Q: A lysine on one helix of the polo-box domain of human PLK1 meets both chains of this antibody Fv. What surrounds it?

The target sequence is: YLRTWFRTRSAIILHLSNGSVQINFFQDHTKLILCPLMAAVTYIDEKRDFRTYRLSLLEEYGCCKELASRLRYARTMVDKLLS

The starting Fv is: VH: EVQLVESGGGLVQPGGSLRLSCAASGFTVSSYDMNWVRQAPGKGLEWVGEIKLKYSGSTTHYAESVKGRFTISRDDSKNSLYLQMNSLKTEDTAVYYCARDPRYISSKGRVLDKDDPWGQGTTVTVSS VL: DIVMTQTPLSLSVTPGQPASISCKSSQSVQNDLGVTFLNWVLQKPGQSPQRLIYEVSNRFSGVPDRFSGSGSGTDFTLKISRVEAEDVGVYYCMQDLRLKTFGQGTKLEIK

A model of the two together, with the target as the first chain:
């Protein structure tokens, strides 16, 4: 169930009742789904392929530049939700 | 100890084929986006193409100048990258490098890896 | 294709003096999240290329702090505050927002 949402120039941010945050990026149609309970993120690319990553492993092993830019943006958006 | 070594270069006639190899050591090749970059004699660098890391689906992309003629592949069991070159033209004459893209730490936006491996290059000459 | 244009194409510098290399892209190399995918690469004589700078201004490990990058939009600059003999080579800007394209290169020589 959708708890709240807001829009930026680049994305729509959906805060779900289970605590997950979904970010839909307008320009390239990619998506991030952040699951705090699983400490995981799912990335859905422009070809609709998806991968799920543990956040701890992304910090330890890193990621590609495309995913990294989106994760930095997502951190900023989550901070906005909690302010 | 991180190293890339290209091989398979040589002399070939126009219209011919050649397969280049890039053997990786000190890291897992499937964990990185990998590139082929070439340099014609006396000229600048030209990106040839890439293969994305395995978790991004191993998709390939090519420069327009080689699309349809060149194919990049990876063999995870041999920790190696390949460039299959078909329908070769004289303008494909170059030194060919394999190179690893960096990985980034998501929270900091910084490059994770301390090294920037490129191979020594292998020379391809296309001439009649 | 995003075209990268460098000026000058050749540069002779007295040791200890500053050097500046300009790079212009045919379109923005910034994504809609504010990240600018602009890089600098050096090829020293007889060597394989090496990356110097990513995301406009971030130095790779081992790159001396006399190298600095700046710029925004489509206009970017690499500066060397005090050129040393080991800085001789060809410098390329490179975008990796959309595929990858290199500039023509700028050859740096010592006077």
């Amino acid at each position: 169930y959708l708890r709240t949402w807001f829009r930026t120039r680049s994305a729509i941010i959906l805060h779900l009742s289970n605590g997950s945050v979904q970010i839909n990026f307008f320009q390239d149609h990619t998506k991030l789904i952040l699951c705090p309970l699983m400490a995981a993120v799912t990335y859905i690319d422009e070809k609709r392929d998806f991968r799920t990553y543990r956040l701890s492993l992304l910090e330890e092993y890193g990621c590609c530049k495309e995913l990294a830019s989106r994760l930095r943006y997502a951190r900023t958006m989550v901070d906005k939700l909690l302010s | 100890e991180v190293q890339l070594v290209e091989s398979g270069g040589g002399l070939v006639q126009p219209g011919g084929s050649l397969r280049l190899s890039c053997a990786a050591s000190g890291f897992t090749v499937s964990s990185y986006d990998m590139n082929w970059v070439r340099q014609a004699p006396g000229k600048g660098l030209e990106w040839v193409g890439e293969i994305k890391l395995k978790y991004s689906g191993s998709t390939t992309h090519y420069a327009e100048s080689v699309k349809g003629r060149f194919t990049i592949s990876r063999d995870d069991s041999k920790n190696s990258l390949y460039l299959q070159m078909n329908s070769l033209k004289t303008e494909d004459t170059a030194v060919y490098y394999c190179a690893r893209d960096p990985r980034y730490i998501s929270s900091k936006g910084r490059v994770l890896d301390k090294d920037d491996p490129w191979g020594q290059g292998t020379t391809v000459t296309v001439s009649s | 294709d995003i075209v990268m244009t460098q000026t000058p194409l050749s540069l002779s510098v007295t040791p200890g003096q500053p050097a500046s290399i300009s790079c212009k892209s045919s379109q923005s190399v910034q994504n809609d999240l504010g990240v600018t995918f602009l890089n600098w690469v050096l090829q020293k004589p007889g060597q394989s290329p090496q990356r110097l700078i990513y995301e406009v201004s971030n130095r790779f490990s081992g790159v001396p702090d006399r190298f600095s990058g700046s710029g925004s939009g489509t206009d970017f600059t690499l500066k060397i505050s005090r050129v040393e003999a080991e800085d001789v080579g060809v410098y390329y800007c490179m975008q990796d927002l959309r595929l990858k394209t290199f500039g023509q290169g700028t050859k740096l020589e010592i006077k």

A: That is target K65, with each chain numbered sequentially rather than by an antibody scheme. Heavy-chain Y104 and light-chain F37 and D96 lie against it, while heavy-chain K52 and light-chain K100 bring like charges close. All structures and outcomes here are computed predictions, untested by experiment.

Q: In the first trial, would heavy-chain Y to E at position 104, with G to W at 109, be a gain or a loss for binding?

A: Probably a loss, as predicted, so the start remains the parent, the best design so far. In CDR-H3, Y104 has a backbone hydrogen bond with target C63 and rests against K65 and A68. Glutamate trades these for a salt bridge to target R72, while the tryptophan reaches target L71, R72 and R75. Losing the tyrosine's fit may be the cost, but the changes are not separated.

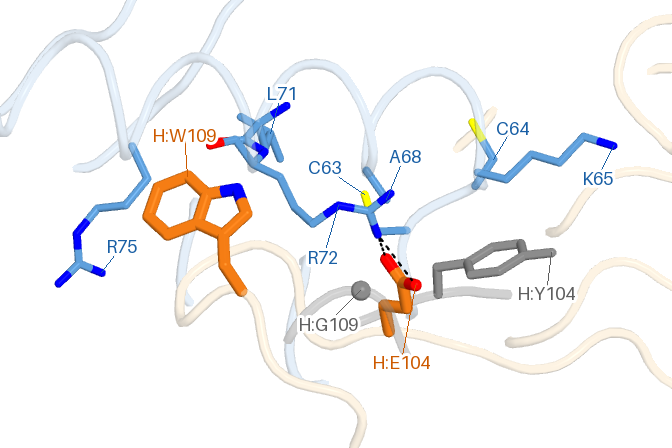
Heavy-chain Y to E at 104 and G to W at 109 near target C63, K65, A68 and R72, with old side chains gray, new ones orange and target residues blue. Only one of the repeated predictions is pictured each time, with dashes for its possible hydrogen bonds; the text goes by what most predictions agree on, which may be fewer bonds.

Q: How would you rate heavy-chain K to L at position 52, with Y to W at 55?

A: Most likely neutral for predicted binding, and neither is kept. In CDR-H2, leucine gives up a salt bridge to target E66 but removes a like charge near K65. Tryptophan lies against target Y53, as tyrosine does, and adds a backbone hydrogen bond to it. These effects may cancel.

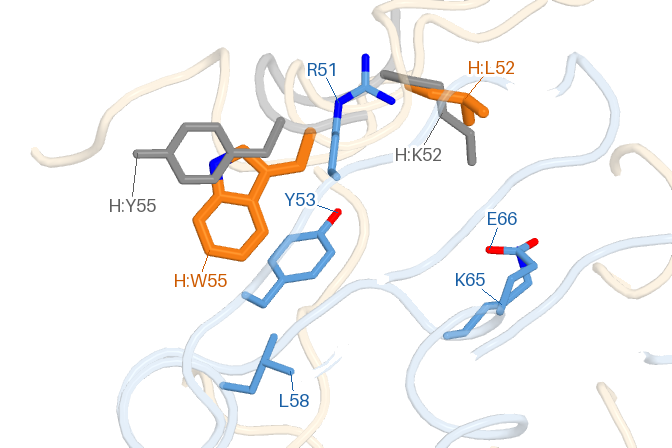
Heavy-chain K to L at 52 and Y to W at 55, with target R51, Y53, K65 and E66.

Q: Does heavy-chain S to A at position 106, with light-chain F to Y at 37, weaken or strengthen the association?

A: It strengthens it greatly in the model, and this becomes the parent. Alanine drops serine's hydrogen bond to target E59 and nestles against A68 as well as L71, a nonpolar patch that plausibly suits a methyl group. In CDR-L1, tyrosine keeps the contact with target K65 and adds a hydrogen bond to S69. Neither change can be credited alone.

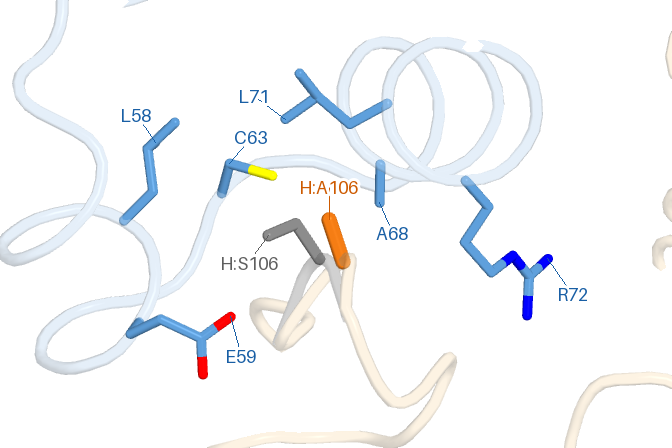
Heavy-chain S to A at 106, with target E59, A68 and L71.

Q: How does light-chain V to N at position 35 fare against this parent?

A: About equally in the prediction, so valine stays. Asparagine still leans on target S69 and adds a hydrogen bond to it, but light-chain Y37 loses its own bond there, perhaps an even exchange.

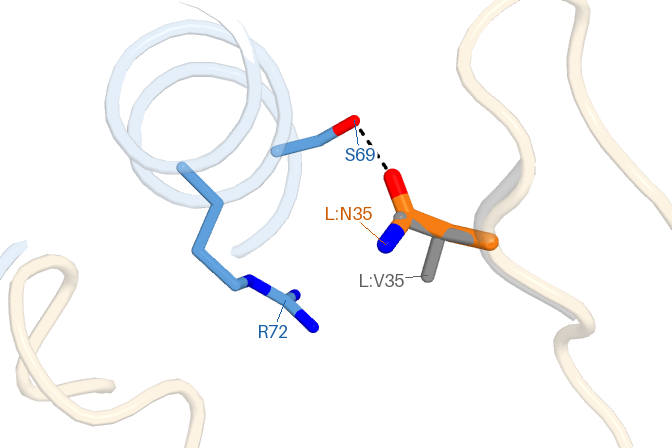
Light-chain V to N at 35, with target S69 and R72.

Q: Would light-chain V to S at position 35 be a gain or a loss?

A: A predicted loss. Serine hydrogen-bonds to target S69 and R72, and light-chain Y37 again loses its bond. Unlike valine and asparagine, serine does not sit snugly against S69, which suggests that filling this space matters more than adding polar bonds.

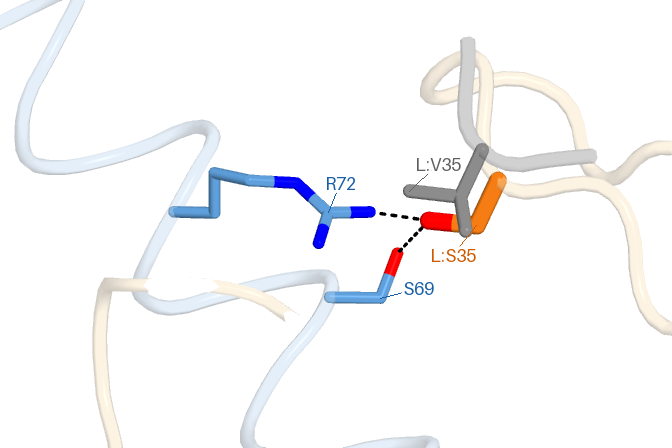
Light-chain V to S at 35, with target S69 and R72.

Q: How do you rate heavy-chain S to E at position 107, with light-chain D to F at 32?

A: Most likely harmful to modelled binding. Glutamate loses serine's hydrogen bond to target E59 and lies along L71 and R75. Phenylalanine keeps the contacts with target S10 and Q27 and spreads onto F25, D28 and R70. Heavy-chain A106 also slips off target L71. Either change could be responsible, and both are dropped.

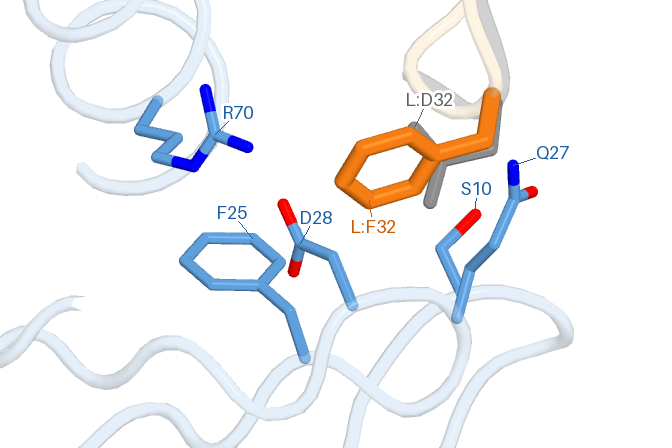
Light-chain D to F at 32, with target S10, F25, Q27, D28 and R70.

Q: Does heavy-chain G to D at position 109 weaken or strengthen the association?

A: It is predicted to weaken it sharply. Glycine's backbone bonds to target R72, whereas aspartate forms a salt bridge with R72 and bonds to the backbone of S69. Meanwhile, heavy-chain R103 loses its hold on target Y61 and C63. Accommodating a carboxylate against this helix may disturb the rest of CDR-H3.

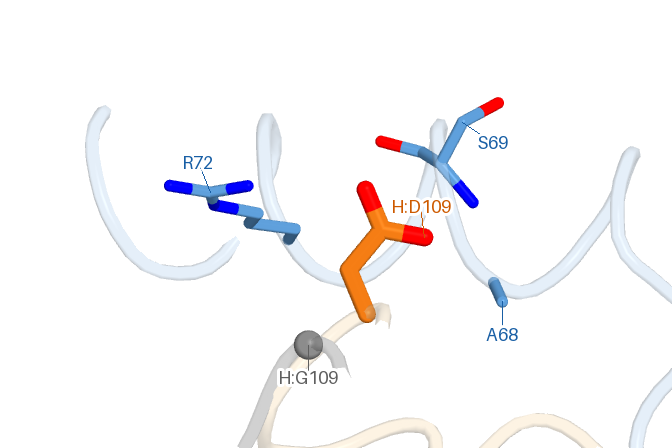
Heavy-chain G to D at 109, with target A68, S69 and R72.

Q: How does heavy-chain L to H at position 112 compare with the parent?

A: It fares worse in the model. Leucine rests against target Y61, while histidine finds no lasting partner. That aromatic ring seems to prefer a nonpolar neighbor, and leucine stays.

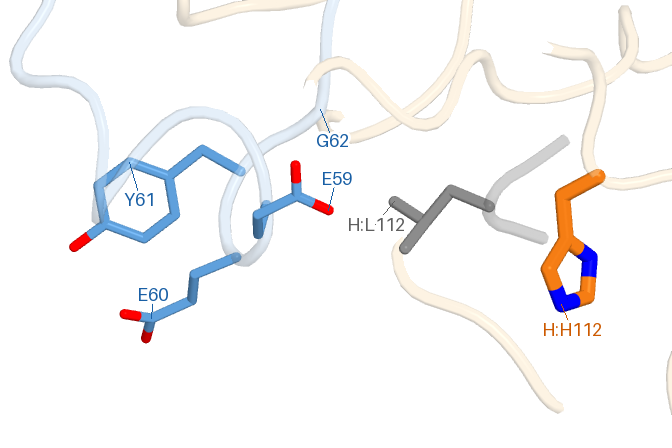
Heavy-chain L to H at 112, with target E59 through G62.

Q: Would heavy-chain I to S at position 105, with K to T at 108, be a gain or a loss?

A: A large predicted loss. Isoleucine only grazes target E59, and serine only grazes C63 and A68. Threonine gains a backbone hydrogen bond to target R72 where lysine has no stable contact. These direct contacts do not explain the drop, though heavy-chain A106 leaving target L71 hints at a reshaped loop.

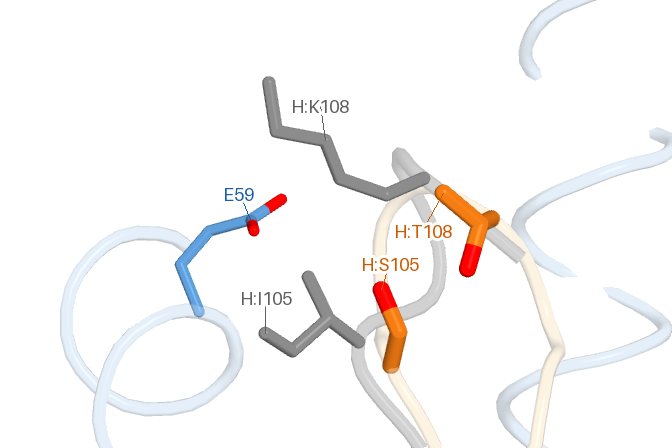
Heavy-chain I to S at 105 and K to T at 108, with target E59.

Q: What is your rating of heavy-chain L to E at position 53?

A: Most likely beneficial to predicted binding, and it joins the parent. Both side chains merely brush target C64 from CDR-H2, and nothing else shifts, so the contacts leave this gain unexplained.

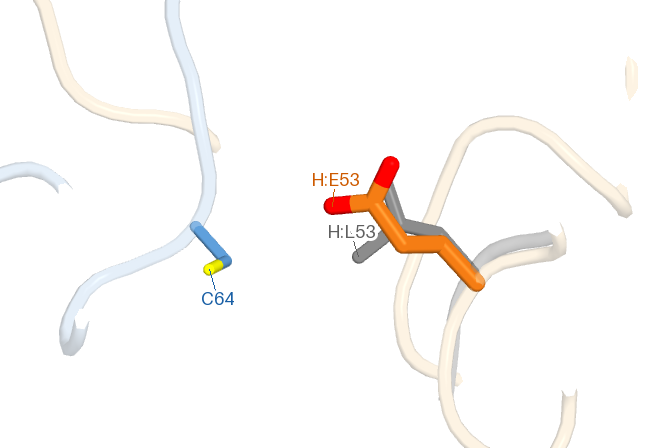
Heavy-chain L to E at 53, with target C64.

Q: Does heavy-chain G to W at position 109, now alone, weaken or strengthen the association?

A: Neither, by the prediction, so glycine stays. Tryptophan settles against target R72, which glycine hardly reaches in this parent. Bulk appears tolerated here, which points to the replacement of heavy-chain Y104 as the likelier problem in the first trial.

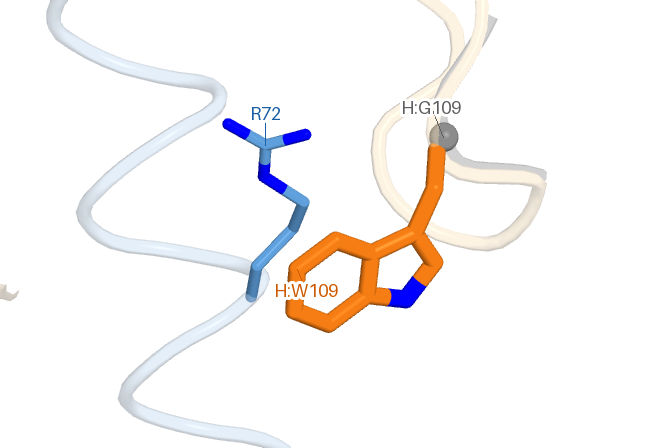
Heavy-chain G to W at 109, with target R72.

Q: How does heavy-chain R to E at position 110 fare?

A: About equally in the model, and it is not kept. Neither residue engages the target consistently, which may be why reversing the charge matters little, although heavy-chain Y104 loses touch with target A68.

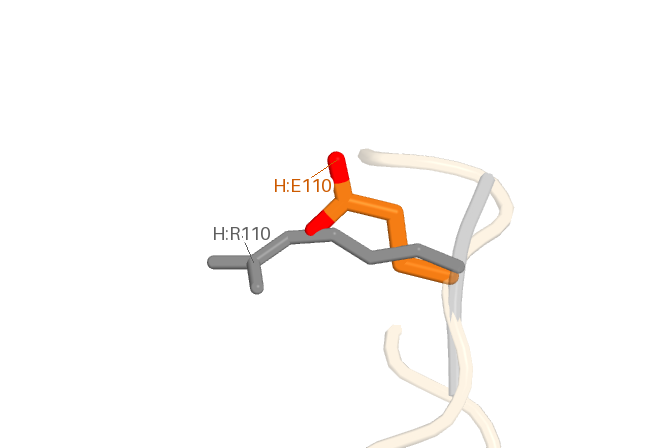
Heavy-chain R to E at 110, with no target residue close enough to draw.

Q: Would heavy-chain Y to D at position 55 be a gain or a loss?

A: A slight predicted gain, and it is carried forward. In the parent, tyrosine lies against R51 on a target strand. Aspartate keeps that contact and adds a salt bridge, so matching the arginine's charge is the likely benefit.

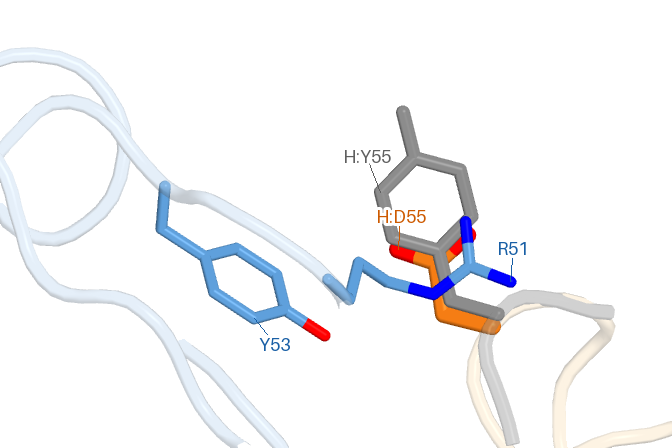
Heavy-chain Y to D at 55, with target R51 and Y53.

Q: How would you rate light-chain D to Q at position 96?

A: Most likely neutral for computed binding, so aspartate stays. In CDR-L3, glutamine loses the salt bridge to target K65 but keeps the backbone hydrogen bond and close fit. Light-chain K100 also no longer holds its charge near that lysine, which may compensate.

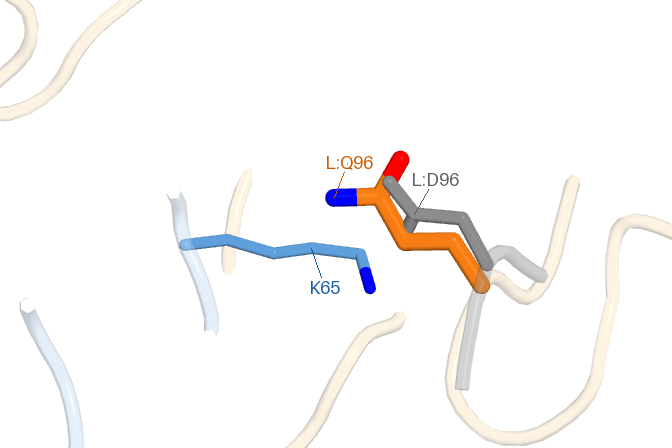
Light-chain D to Q at 96, with target K65.

Q: Does heavy-chain R to F at position 103, with light-chain V to D at 35, weaken or strengthen the association?

A: It weakens it in the prediction. Phenylalanine stays against target G62 and C63 but loses arginine's hydrogen bonds to the backbone of Y61 and G62. Aspartate exchanges valine's fit against target S69 for a hydrogen bond there and a salt bridge to R72. Either trade could be the cost.

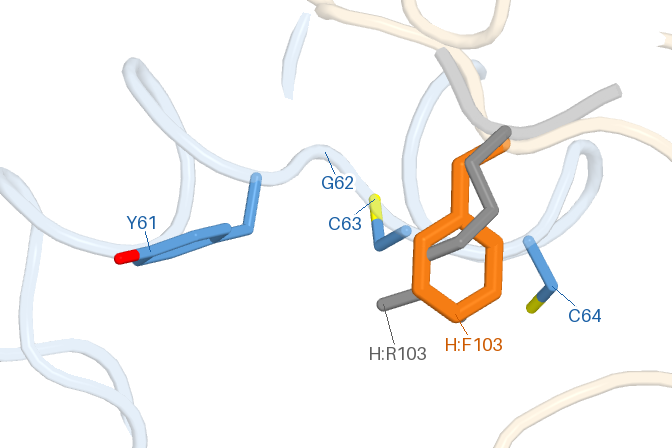
Heavy-chain R to F at 103, with target Y61 through C64.

Q: How does heavy-chain D to W at position 55 compare with the parent?

A: It is expected to fare worse. Tryptophan covers target Y43, R51 and Y53, with hydrogen bonds to R51 and Y53, but gives up the salt bridge. Charge pairing seems worth more here than a broad aromatic surface.

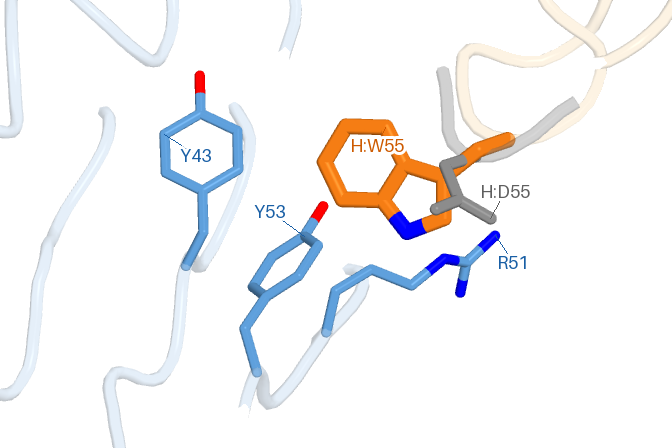
Heavy-chain D to W at 55, with target Y43, R51 and Y53.

Q: Would heavy-chain V to I at position 29, with I to A at 105, be a gain or a loss?

A: A predicted loss. Position 29, in CDR-H1, stays clear of the target either way. In this parent I105 rests on target E59, which alanine only skims, and heavy-chain A106 moves off target A68 and L71. Both trials that shrink I105 do worse, suggesting that it braces the loop, though neither isolates it.

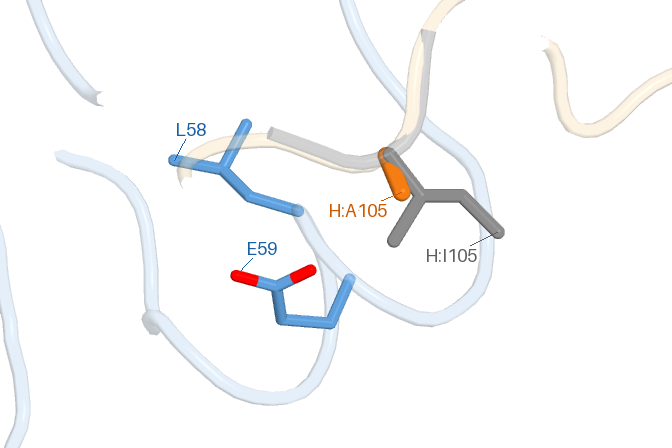
Heavy-chain I to A at 105, with target L58 and E59.

Q: Which design ranks best overall?

A: The one with heavy-chain L to E at 53, Y to D at 55 and S to A at 106, plus light-chain F to Y at 37. Its predicted binding is far better than the start's, and its interface is modelled with confidence.

Its sequence is: VH: EVQLVESGGGLVQPGGSLRLSCAASGFTVSSYDMNWVRQAPGKGLEWVGEIKEKDSGSTTHYAESVKGRFTISRDDSKNSLYLQMNSLKTEDTAVYYCARDPRYIASKGRVLDKDDPWGQGTTVTVSS VL: DIVMTQTPLSLSVTPGQPASISCKSSQSVQNDLGVTYLNWVLQKPGQSPQRLIYEVSNRFSGVPDRFSGSGSGTDFTLKISRVEAEDVGVYYCMQDLRLKTFGQGTKLEIK

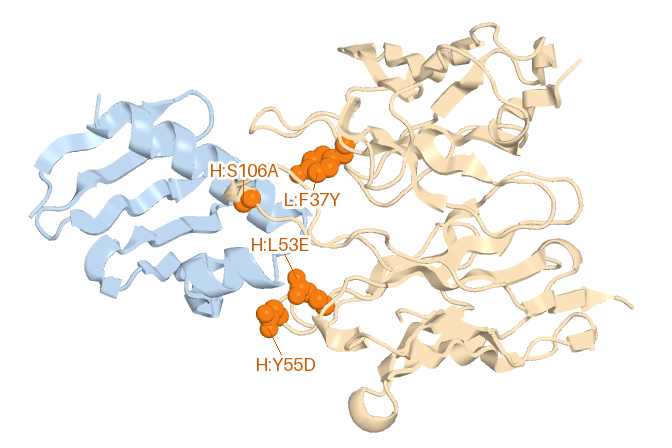
The final complex, with the target pale blue, the binder pale orange and side chains that differ from the start as orange spheres.

Q: What does this target want from a binder?

A: The predictions favor a CDR-H3 fitted closely to the target from E59 to L71. On the heavy chain, that means a hydrogen-bond donor like arginine at 103, an aromatic ring at 104, a small nonpolar residue at 106, serine at 107, and larger aliphatic side chains at 105 and 112. Of these, only 112 is tested alone. In CDR-H2 they favor acids, at 55 to pair with target R51 and at 53 for unclear reasons.

On the light chain, they favor valine or asparagine at 35 against target S69, with tyrosine at 37 and aspartate or glutamine at 96 around target K65. Light-chain L33, against target F25, R70 and Y73, and light-chain E55, paired with target R72, also support the interface but are never varied.

The predictions disfavor aspartate at heavy-chain 109, histidine at heavy-chain 112, serine at light-chain 35 and, less certainly, a smaller residue at heavy-chain 105. Extra surface or a new salt bridge tends not to pay when existing contacts are lost in exchange.